Mutations in a minibinder against a chagasin domain protein

The starting design is a 63-residue helical minibinder that lies against a strand and the adjoining loop of its target, a proteinase inhibitor I42 chagasin domain-containing protein. Every structure here is a model, and each effect on binding comes from computation rather than experiment.

Target sequence: MVGTKWSAAPWGTVLTLVTVMAATAAPAAAHGQAPDPARLAQRITLTNSDNGRPVTASLGDDLQVQLTGSHENGLTWSWSAPTSSNSTILRRTTGGTKPNGDPSATFHAEHDGTATITAQRRCRPDSGHLCPLVITPWKVKVEVK

Starting binder sequence: NKFSEKEVLRILDERFAGLGPIPEGYLKMIIDFFTKNDLTDEEVEFELDQIEDSLIMFHKGNQ

Co-folded model of the target and the binder:
Amino acid sequence: MVGTKWSAAPWGTVLTLVTVMAATAAPAAAHGQAPDPARLAQRITLTNSDNGRPVTASLGDDLQVQLTGSHENGLTWSWSAPTSSNSTILRRTTGGTKPNGDPSATFHAEHDGTATITAQRRCRPDSGHLCPLVITPWKVKVEVK
Amino acid sequence: NKFSEKEVLRILDERFAGLGPIPEGYLKMIIDFFTKNDLTDEEVEFELDQIEDSLIMFHKGNQ
């Protein structure tokens, strides 16, 4: 009578455990980096003459990049849309072209750190003209703190 | 990418065949540019596109 078995329960049989994950919809009460509520956010304007300059911004600031082109001696000089080297730190929030064809872009300082804003200079020749070959990027190194 | 003069001449011949002769001063500037600078692949394509536009517009104006 003793051999009735307490035979080991089958082990691998039922792995249809539907683990209902308890709601992990904990709200994002997590603290992202947010601006100091006692400080007003600043708008920093960067233009052609700021090329190569270091810039310091505070968390929550906006940086507005406004680059102007020119037309001289049968050559039209313009700029590519400005970009950030790290969108986690500086996120482009707007990008566009003014009516005159100049680019405009705004970047939001999302997190502490360093990122570079870059644009490239373009040349379009008129009939009978040749563009020179030059390396003339516009670059601004931004420190967000 | 940094090119030798021979490599630049090969690229220009292959890429711009049929666009007409390259003016000697412009050719010299192109050779200097690509032999003296270390360019990314993207910078190379950007500059080749700029050269193409310039050659097209140059010859258009001198017809």
């Amino acid at each position: 009578m003793v051999g009735t078995k307490w035979s080991a329960a089958p082990w691998g049989t039922v792995l249809t455990l539907v683990t209902v994950m308890a709601a992990t919809a904990a709200p994002a009460a997590a603290h992202g980096q947010a601006p100091d509520p006692a400080r007003l956010a600043q708008r920093i304007t960067l233009t052609n003459s700021d090329n190569g300059r270091p810039v310091t911004a505070s968390l929550g600031d906006d940086l507005q990049v406004q680059l102007t082109g020119s037309h001289e001696n049968g050559l039209t000089w313009s700029w590519s849309a400005p970009t950030s080297s790290n969108s986690t730190i500086l996120r482009r929030t707007t990008g566009g072209t003014k009516p005159n064809g100049d680019p405009s872009a705004t970047f939001h300082a999302e997190h502490d750190g360093t990122a570079t804003i870059t644009a490239q200079r373009r040349c379009r020749p008129d009939s009978g003209h040749l563009c020179p070959l030059v390396i003339t990027p516009w670059k601004v190194k931004v420190e967000v703190k | 990418n940094k090119f030798s003069e021979k490599e630049v001449l090969r690229i220009l011949d292959e890429r711009f065949a049929g666009l007409g002769p390259i003016p000697e001063g412009y050719l010299k500037m192109i050779i200097d540019f690509f032999t003296k600078n270390d360019l990314t692949d993207e910078e190379v394509e950007f500059e080749l596109d700029q050269i193409e536009d310039s050659l097209i517009m140059f010859h258009k104006g001198n017809q």

From the binder's second helix, Y26, M29, I30 and F33 cover the target loop at L130 and from P132 to I135, while binder loop residues N37 and L39 meet I135. From the third helix, F46 rests against target R122, I51 against L133, M57 along P125 to S127, and S54 and F58 against L130. Binder Y26 and S54 hydrogen-bond to the target backbone at C131, and Q50 does so at C123. The backbones of binder M57 and G61 bond to target G128 and S127, respectively. This design is the initial running best, and all mutations are in the binder.

The first candidate carries I51R, and its predicted binding falls sharply. The third-helix isoleucine lies against target L133, whereas the arginine variant cannot be placed reliably on the target. A long, charged side chain probably suits this nonpolar spot poorly.

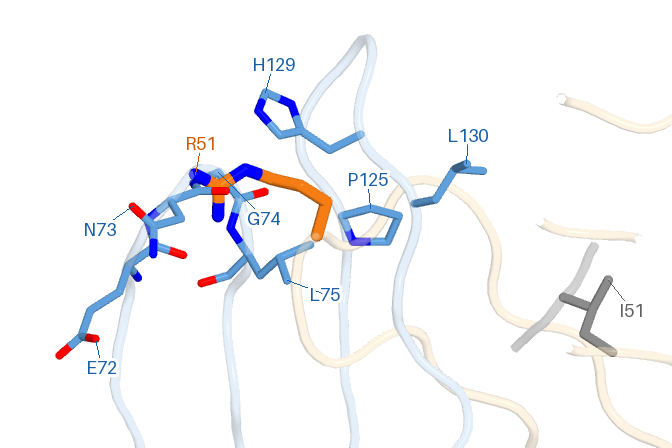
I51R, laid onto the earlier design's pose near target P125, H129 and L130, with the old side chain gray, the new one orange and target residues blue. These views use one predicted model apiece and draw its polar contacts as dashes; the text follows the consensus of the predictions, so the two can differ.

In the model, M29W+S54I appears to compromise binding severely. No dependable arrangement of the complex emerges. Isoleucine lacks the hydroxyl that S54 offers to the backbone of target C131, and tryptophan adds bulk where M29 meets target P132. Either change could be responsible.

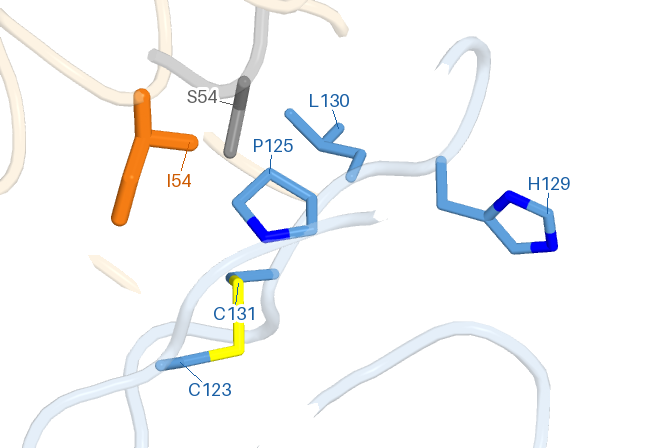
S54I beside target C123, P125, H129, L130 and C131.

With F46L+S54A, the binder is predicted to grip the target far worse. Its placement is again uncertain. Leucine shrinks the side chain facing target R122, while alanine removes the serine hydroxyl without adding bulk. Two losses involving S54 suggest that its hydrogen bond matters, although neither isolates it.

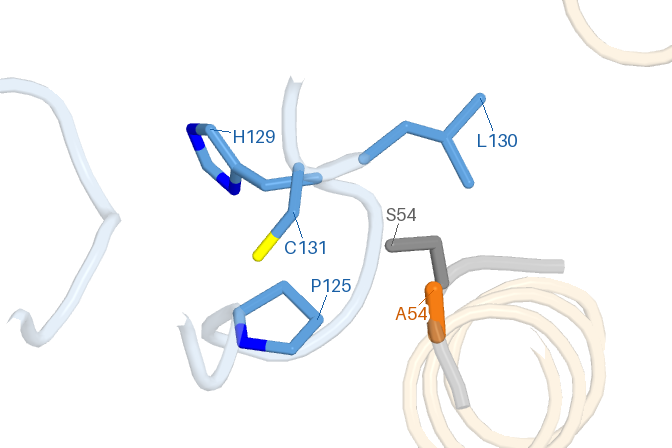
S54A beside target P125, H129, L130 and C131.

E47S+Q50Y, both in the third helix, greatly weakens modelled binding. E47 only grazes target L133 and V134, but Q50 hydrogen-bonds to the backbone of target C123. A rigid tyrosine ring may not fit there, though with two mutations and no trustworthy complex the cause stays open.

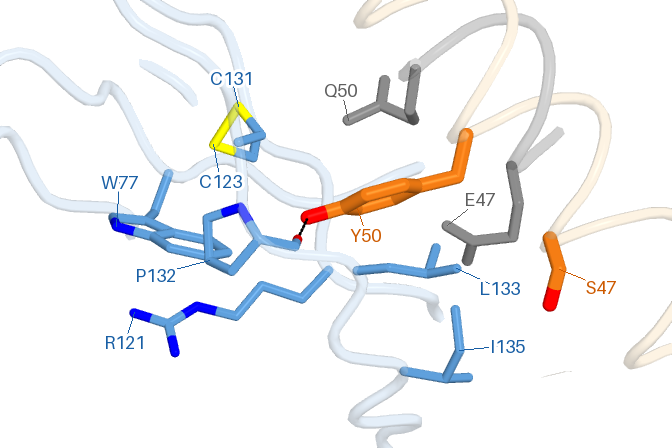
Q50Y and E47S among target R121, C123, C131, P132, L133 and I135.

Introduced into the running best, F33N produces a loss in predicted binding. The second-helix phenylalanine spans target L133, V134 and I135, while asparagine reaches only L133. A small polar amide seems a poor cover for this hydrophobic stretch.

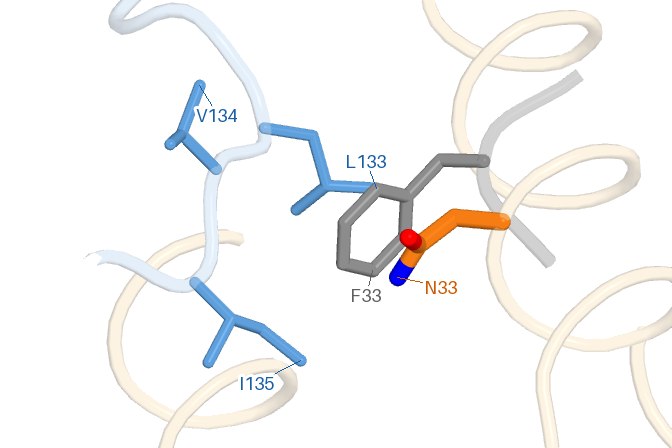
F33N beside target L133, V134 and I135.

When I51P+M57L is made, computed binding drops steeply. The model finds no convincing way to dock the candidate. Proline is likely to disrupt the third helix where it faces target L133, and branched leucine may follow target P125 to S127 less well than flexible methionine. Their effects cannot be separated.

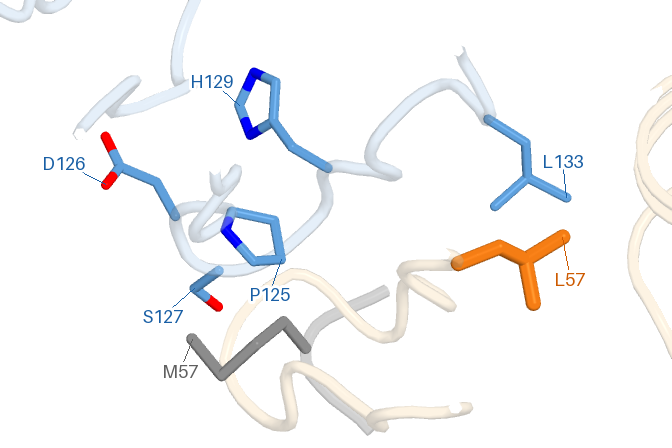
M57L, laid onto the earlier design's pose, with target P125, D126, S127, H129 and L133.

F33Y+E47D appears neutral in the prediction. Tyrosine keeps the ring contacts with target L133 to I135, and aspartate only brushes L133. Binder D53 gains a salt bridge to target R122, binder M29 shifts from P132 to L133, and binder G61 loses its bond to S127. These changes may offset one another, and the starting design remains the running best.

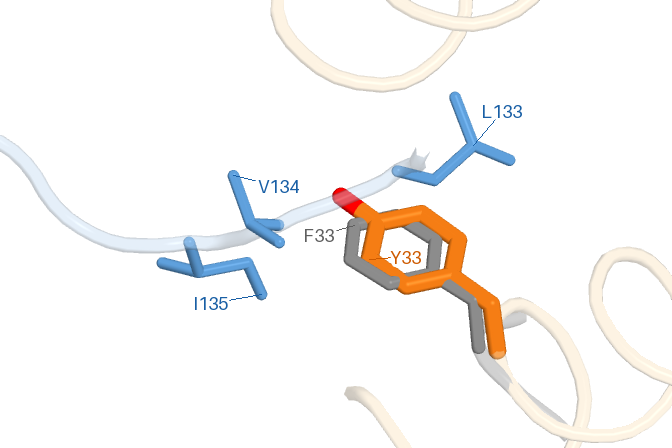
F33Y beside target L133, V134 and I135.

With F46L+F58W, the binder is expected to grip the target better. Leucine still meets target R122, and the larger tryptophan, late in the third helix, reaches target G128 as well as L130. Binder E43 picks up target I135, while binder M29 and N37 lose P132 and I135, respectively. Broader loop coverage is a plausible cause, though neither mutation is tested alone. Because leucine is accommodated here, S54A becomes the likelier source of the loss with F46L+S54A. Both mutations are carried forward.

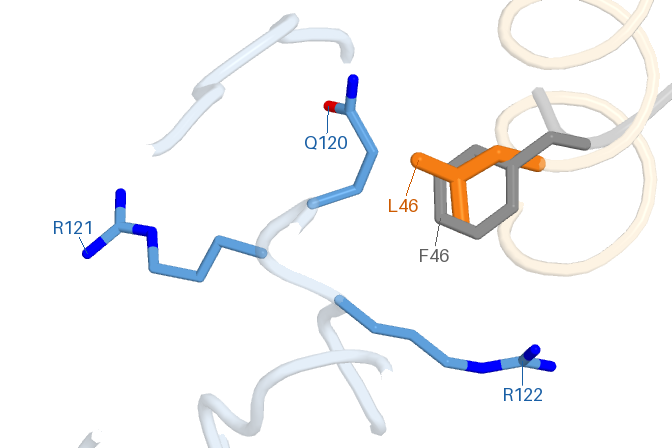
F46L beside target Q120, R121 and R122.

The next candidate, L46H, weakens predicted binding. Histidine touches target R122 just as leucine does, so the contacts do not explain the difference. A nonpolar side chain may simply sit better along the aliphatic stem of the arginine.

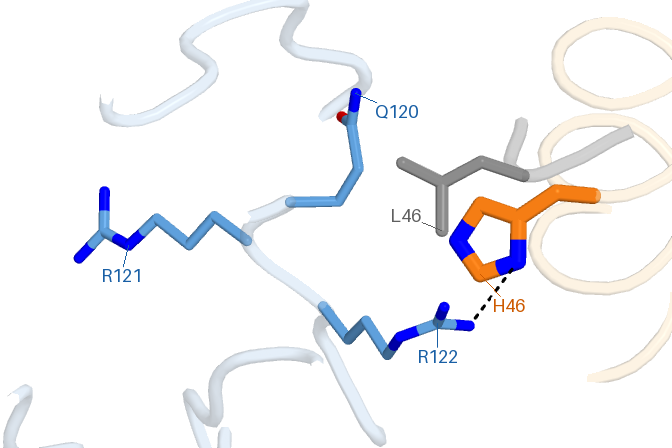
L46H beside target Q120, R121 and R122.

Introduced into the running best, E47I produces a gain in modelled binding. The glutamate by now lies against target I135, and isoleucine engages both I135 and L133. Binder Y26 also reaches L133. Replacing a charge with a hydrocarbon side chain probably suits these two nonpolar target residues. E47I is carried forward.

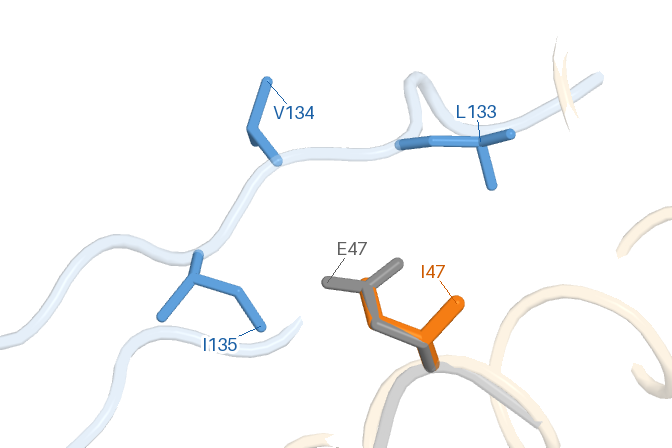
E47I beside target L133, V134 and I135, with the old binder laid onto the new pose.

If N1Q is made, predicted binding stays put. Neither amide at the binder's N-terminus has lasting contact with the target, and the mutation is not kept.

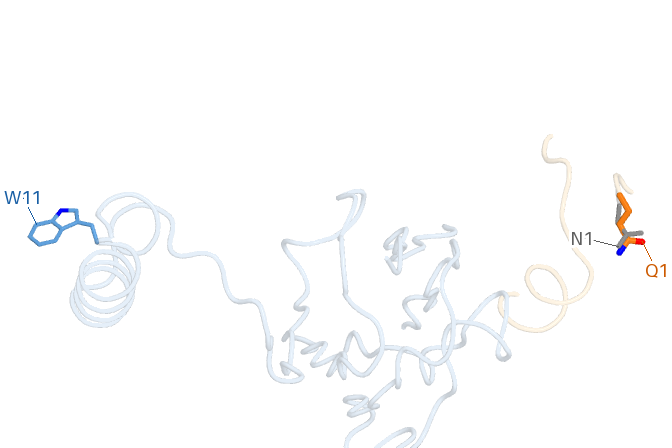
N1Q with target W11.

In the calculation, Y26I appears to compromise binding heavily. The second-helix tyrosine touches target L130 and L133 and hydrogen-bonds to the backbone of C131, whereas isoleucine retains only L130. Lost reach and the missing hydrogen-bond donor probably both contribute.

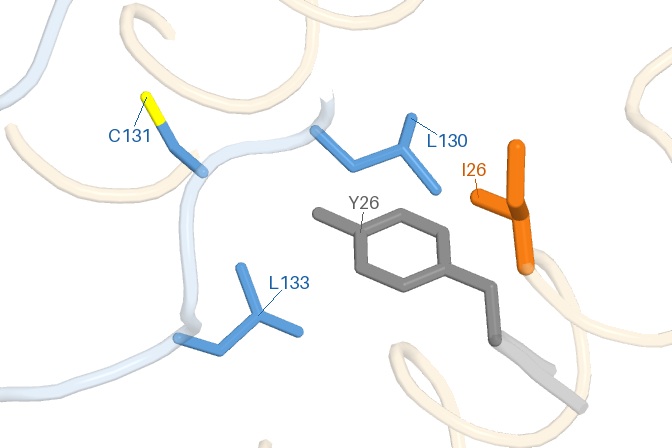
Y26I beside target L130, C131 and L133.

With Y26W+F33L, the modelled grip on the target is far worse. Tryptophan preserves the tyrosine's contacts, including the bond to target C131, while leucine keeps target L133 but gives up I135. That points toward position 33, yet the loss is large for so modest a change in contacts, and a poor fit of the bulkier tryptophan cannot be excluded.

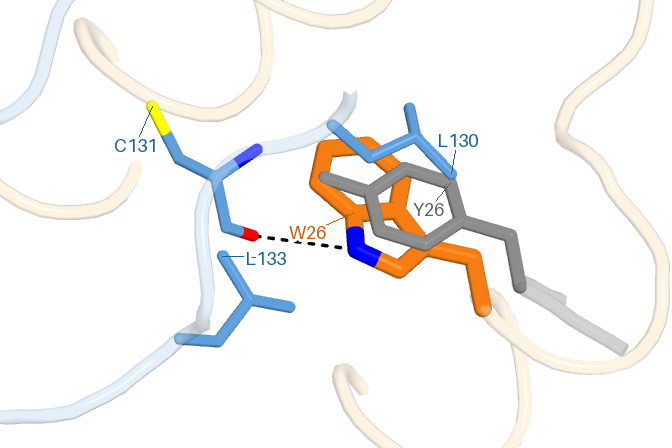
Y26W beside target L130, C131 and L133.

D13E+E45K leaves computed binding essentially as is. These positions, in the first and third helices, do not engage the target before or after, which likely explains why even a charge reversal is tolerated. Neither mutation is kept.

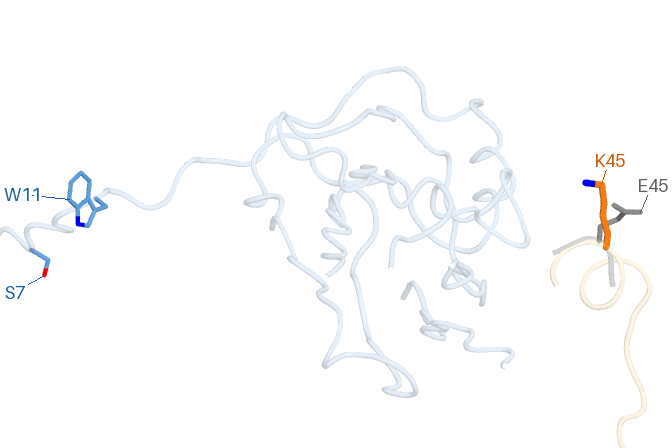
E45K with target S7 and W11.

Introduced into the running best, E14I+I51R produces a large predicted loss. The candidate has no reliable position on the target. E14, in the first helix, lies outside the interface, so arginine in place of the isoleucine facing target L133 is the probable cause, in line with I51R alone.

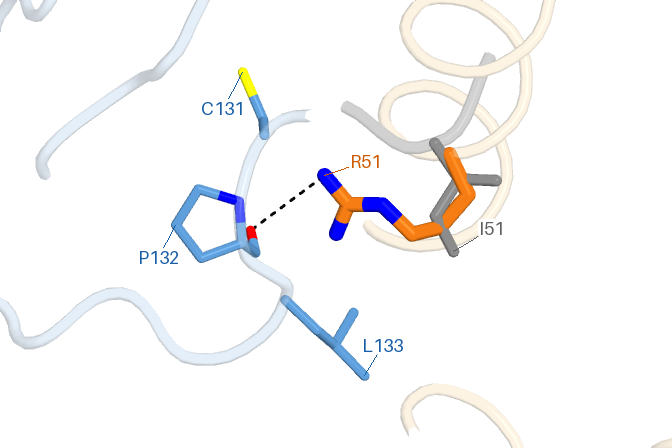
I51R beside target C131, P132 and L133.

When F33N+E52I is made, predicted binding goes down. Asparagine hydrogen-bonds to the backbone of target L133 but gives up the ring's hydrophobic contact with L133 and I135. Third-helix position 52 stays clear of the target. Binder M29 gains target P132 and L133, and binder Q50 loses its packing against C123. The new polar bond apparently cannot replace the ring.

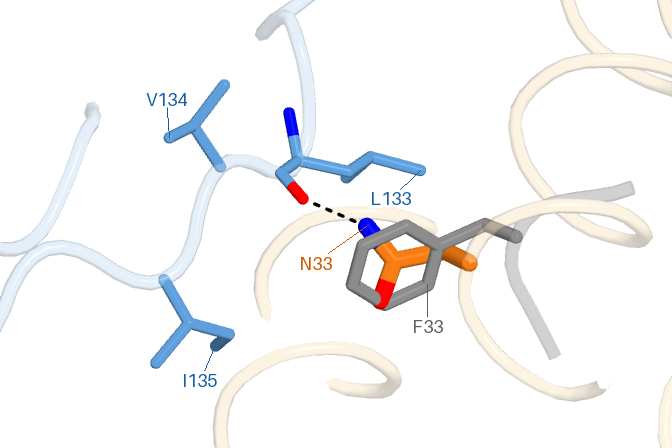
F33N beside target L133, V134 and I135.

R10K appears to be neutral in the model. It conserves a positive charge at a first-helix site away from the interface. Binder L46 gains contact with target Q120 without evident benefit, and the running best is unchanged.

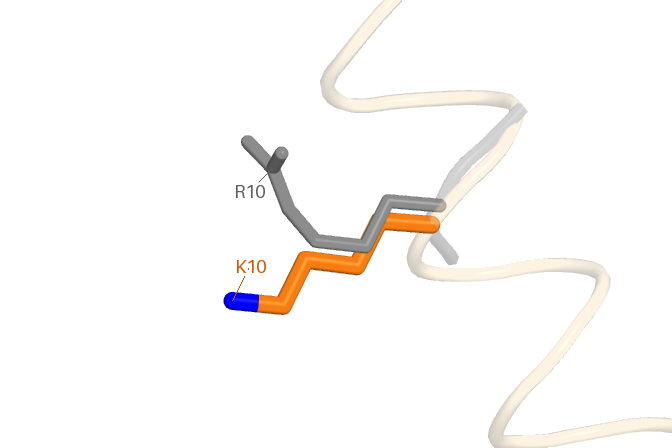
R10K, with no target residue close enough to be drawn.

With D41Y+I47L, the binder is predicted to grip the target about the same. Position 41, early in the third helix, does not engage the target, and leucine covers target L133 and I135 as isoleucine does. Hydrophobic character seems to count for more than branching at position 47. Neither mutation is kept.

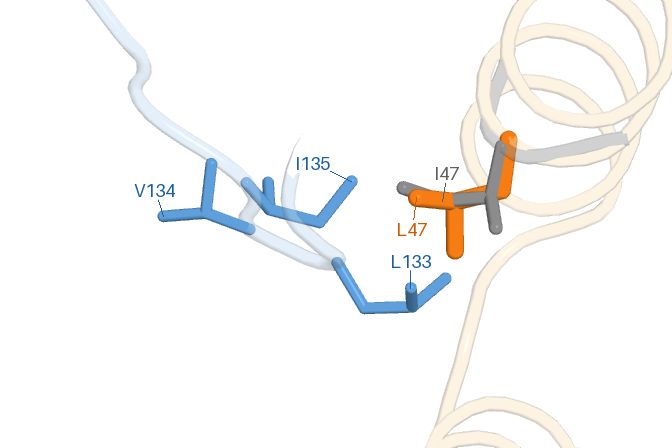
I47L beside target L133, V134 and I135.

Q50V+I51T strengthens predicted binding. Valine trades the glutamine's hydrogen bond and contact with target C123 for packing against target R122 and C131, while threonine only skims target L133. Binder D53 forms a salt bridge with R122, binder L46 reaches Q120, and binder Y26 loses L133. The smaller side chains may let the third helix settle more closely against the strand, but neither can be credited alone. Both are carried forward.

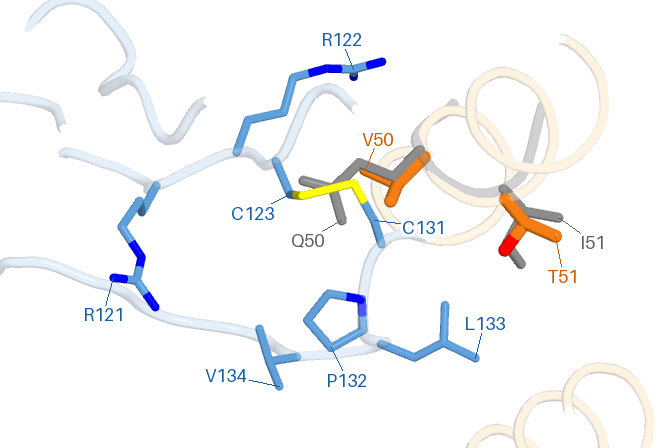
Q50V and I51T among target R121, R122, C123 and C131 to V134.

This last candidate is the best overall. It combines F46L+E47I+Q50V+I51T+F58W, has a confidently modelled interface, and is predicted to bind far better than the starting design.

Final binder sequence: NKFSEKEVLRILDERFAGLGPIPEGYLKMIIDFFTKNDLTDEEVELILDVTEDSLIMWHKGNQ

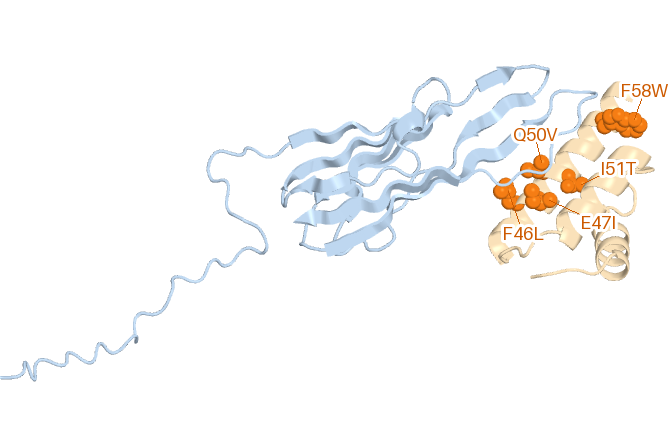
The whole final complex, with the target pale blue, the binder pale orange and side chains that differ from the start as orange spheres.

The predictions favor a binder that covers the target's L130, L133 and I135 with nonpolar side chains while hydrogen-bonding to the loop backbone. On the binder's second helix, that means tyrosine at 26, bonded to target C131, with I30 alongside and an aromatic ring at 33 spanning L133 and I135. On the third helix, it means isoleucine or leucine at 47 and, on less direct evidence, serine at 54 for its own bond to C131. Binder M57, W58 and G61 cover the target's P125 to L130 region, although none is tested in isolation. Facing the target strand, the favored design has leucine at 46, compact valine at 50 paired with threonine at 51, and D53 opposite target R122.

The predictions argue against arginine at binder position 51, isoleucine at 26, asparagine at 33 and histidine at 46. Proline at 51, tyrosine at 50, replacement of S54 and the pair Y26W+F33L are also suspect, on evidence from combined mutations only. Changes tried away from the interface, at positions 1, 10, 13, 41 and 45, offer no predicted benefit.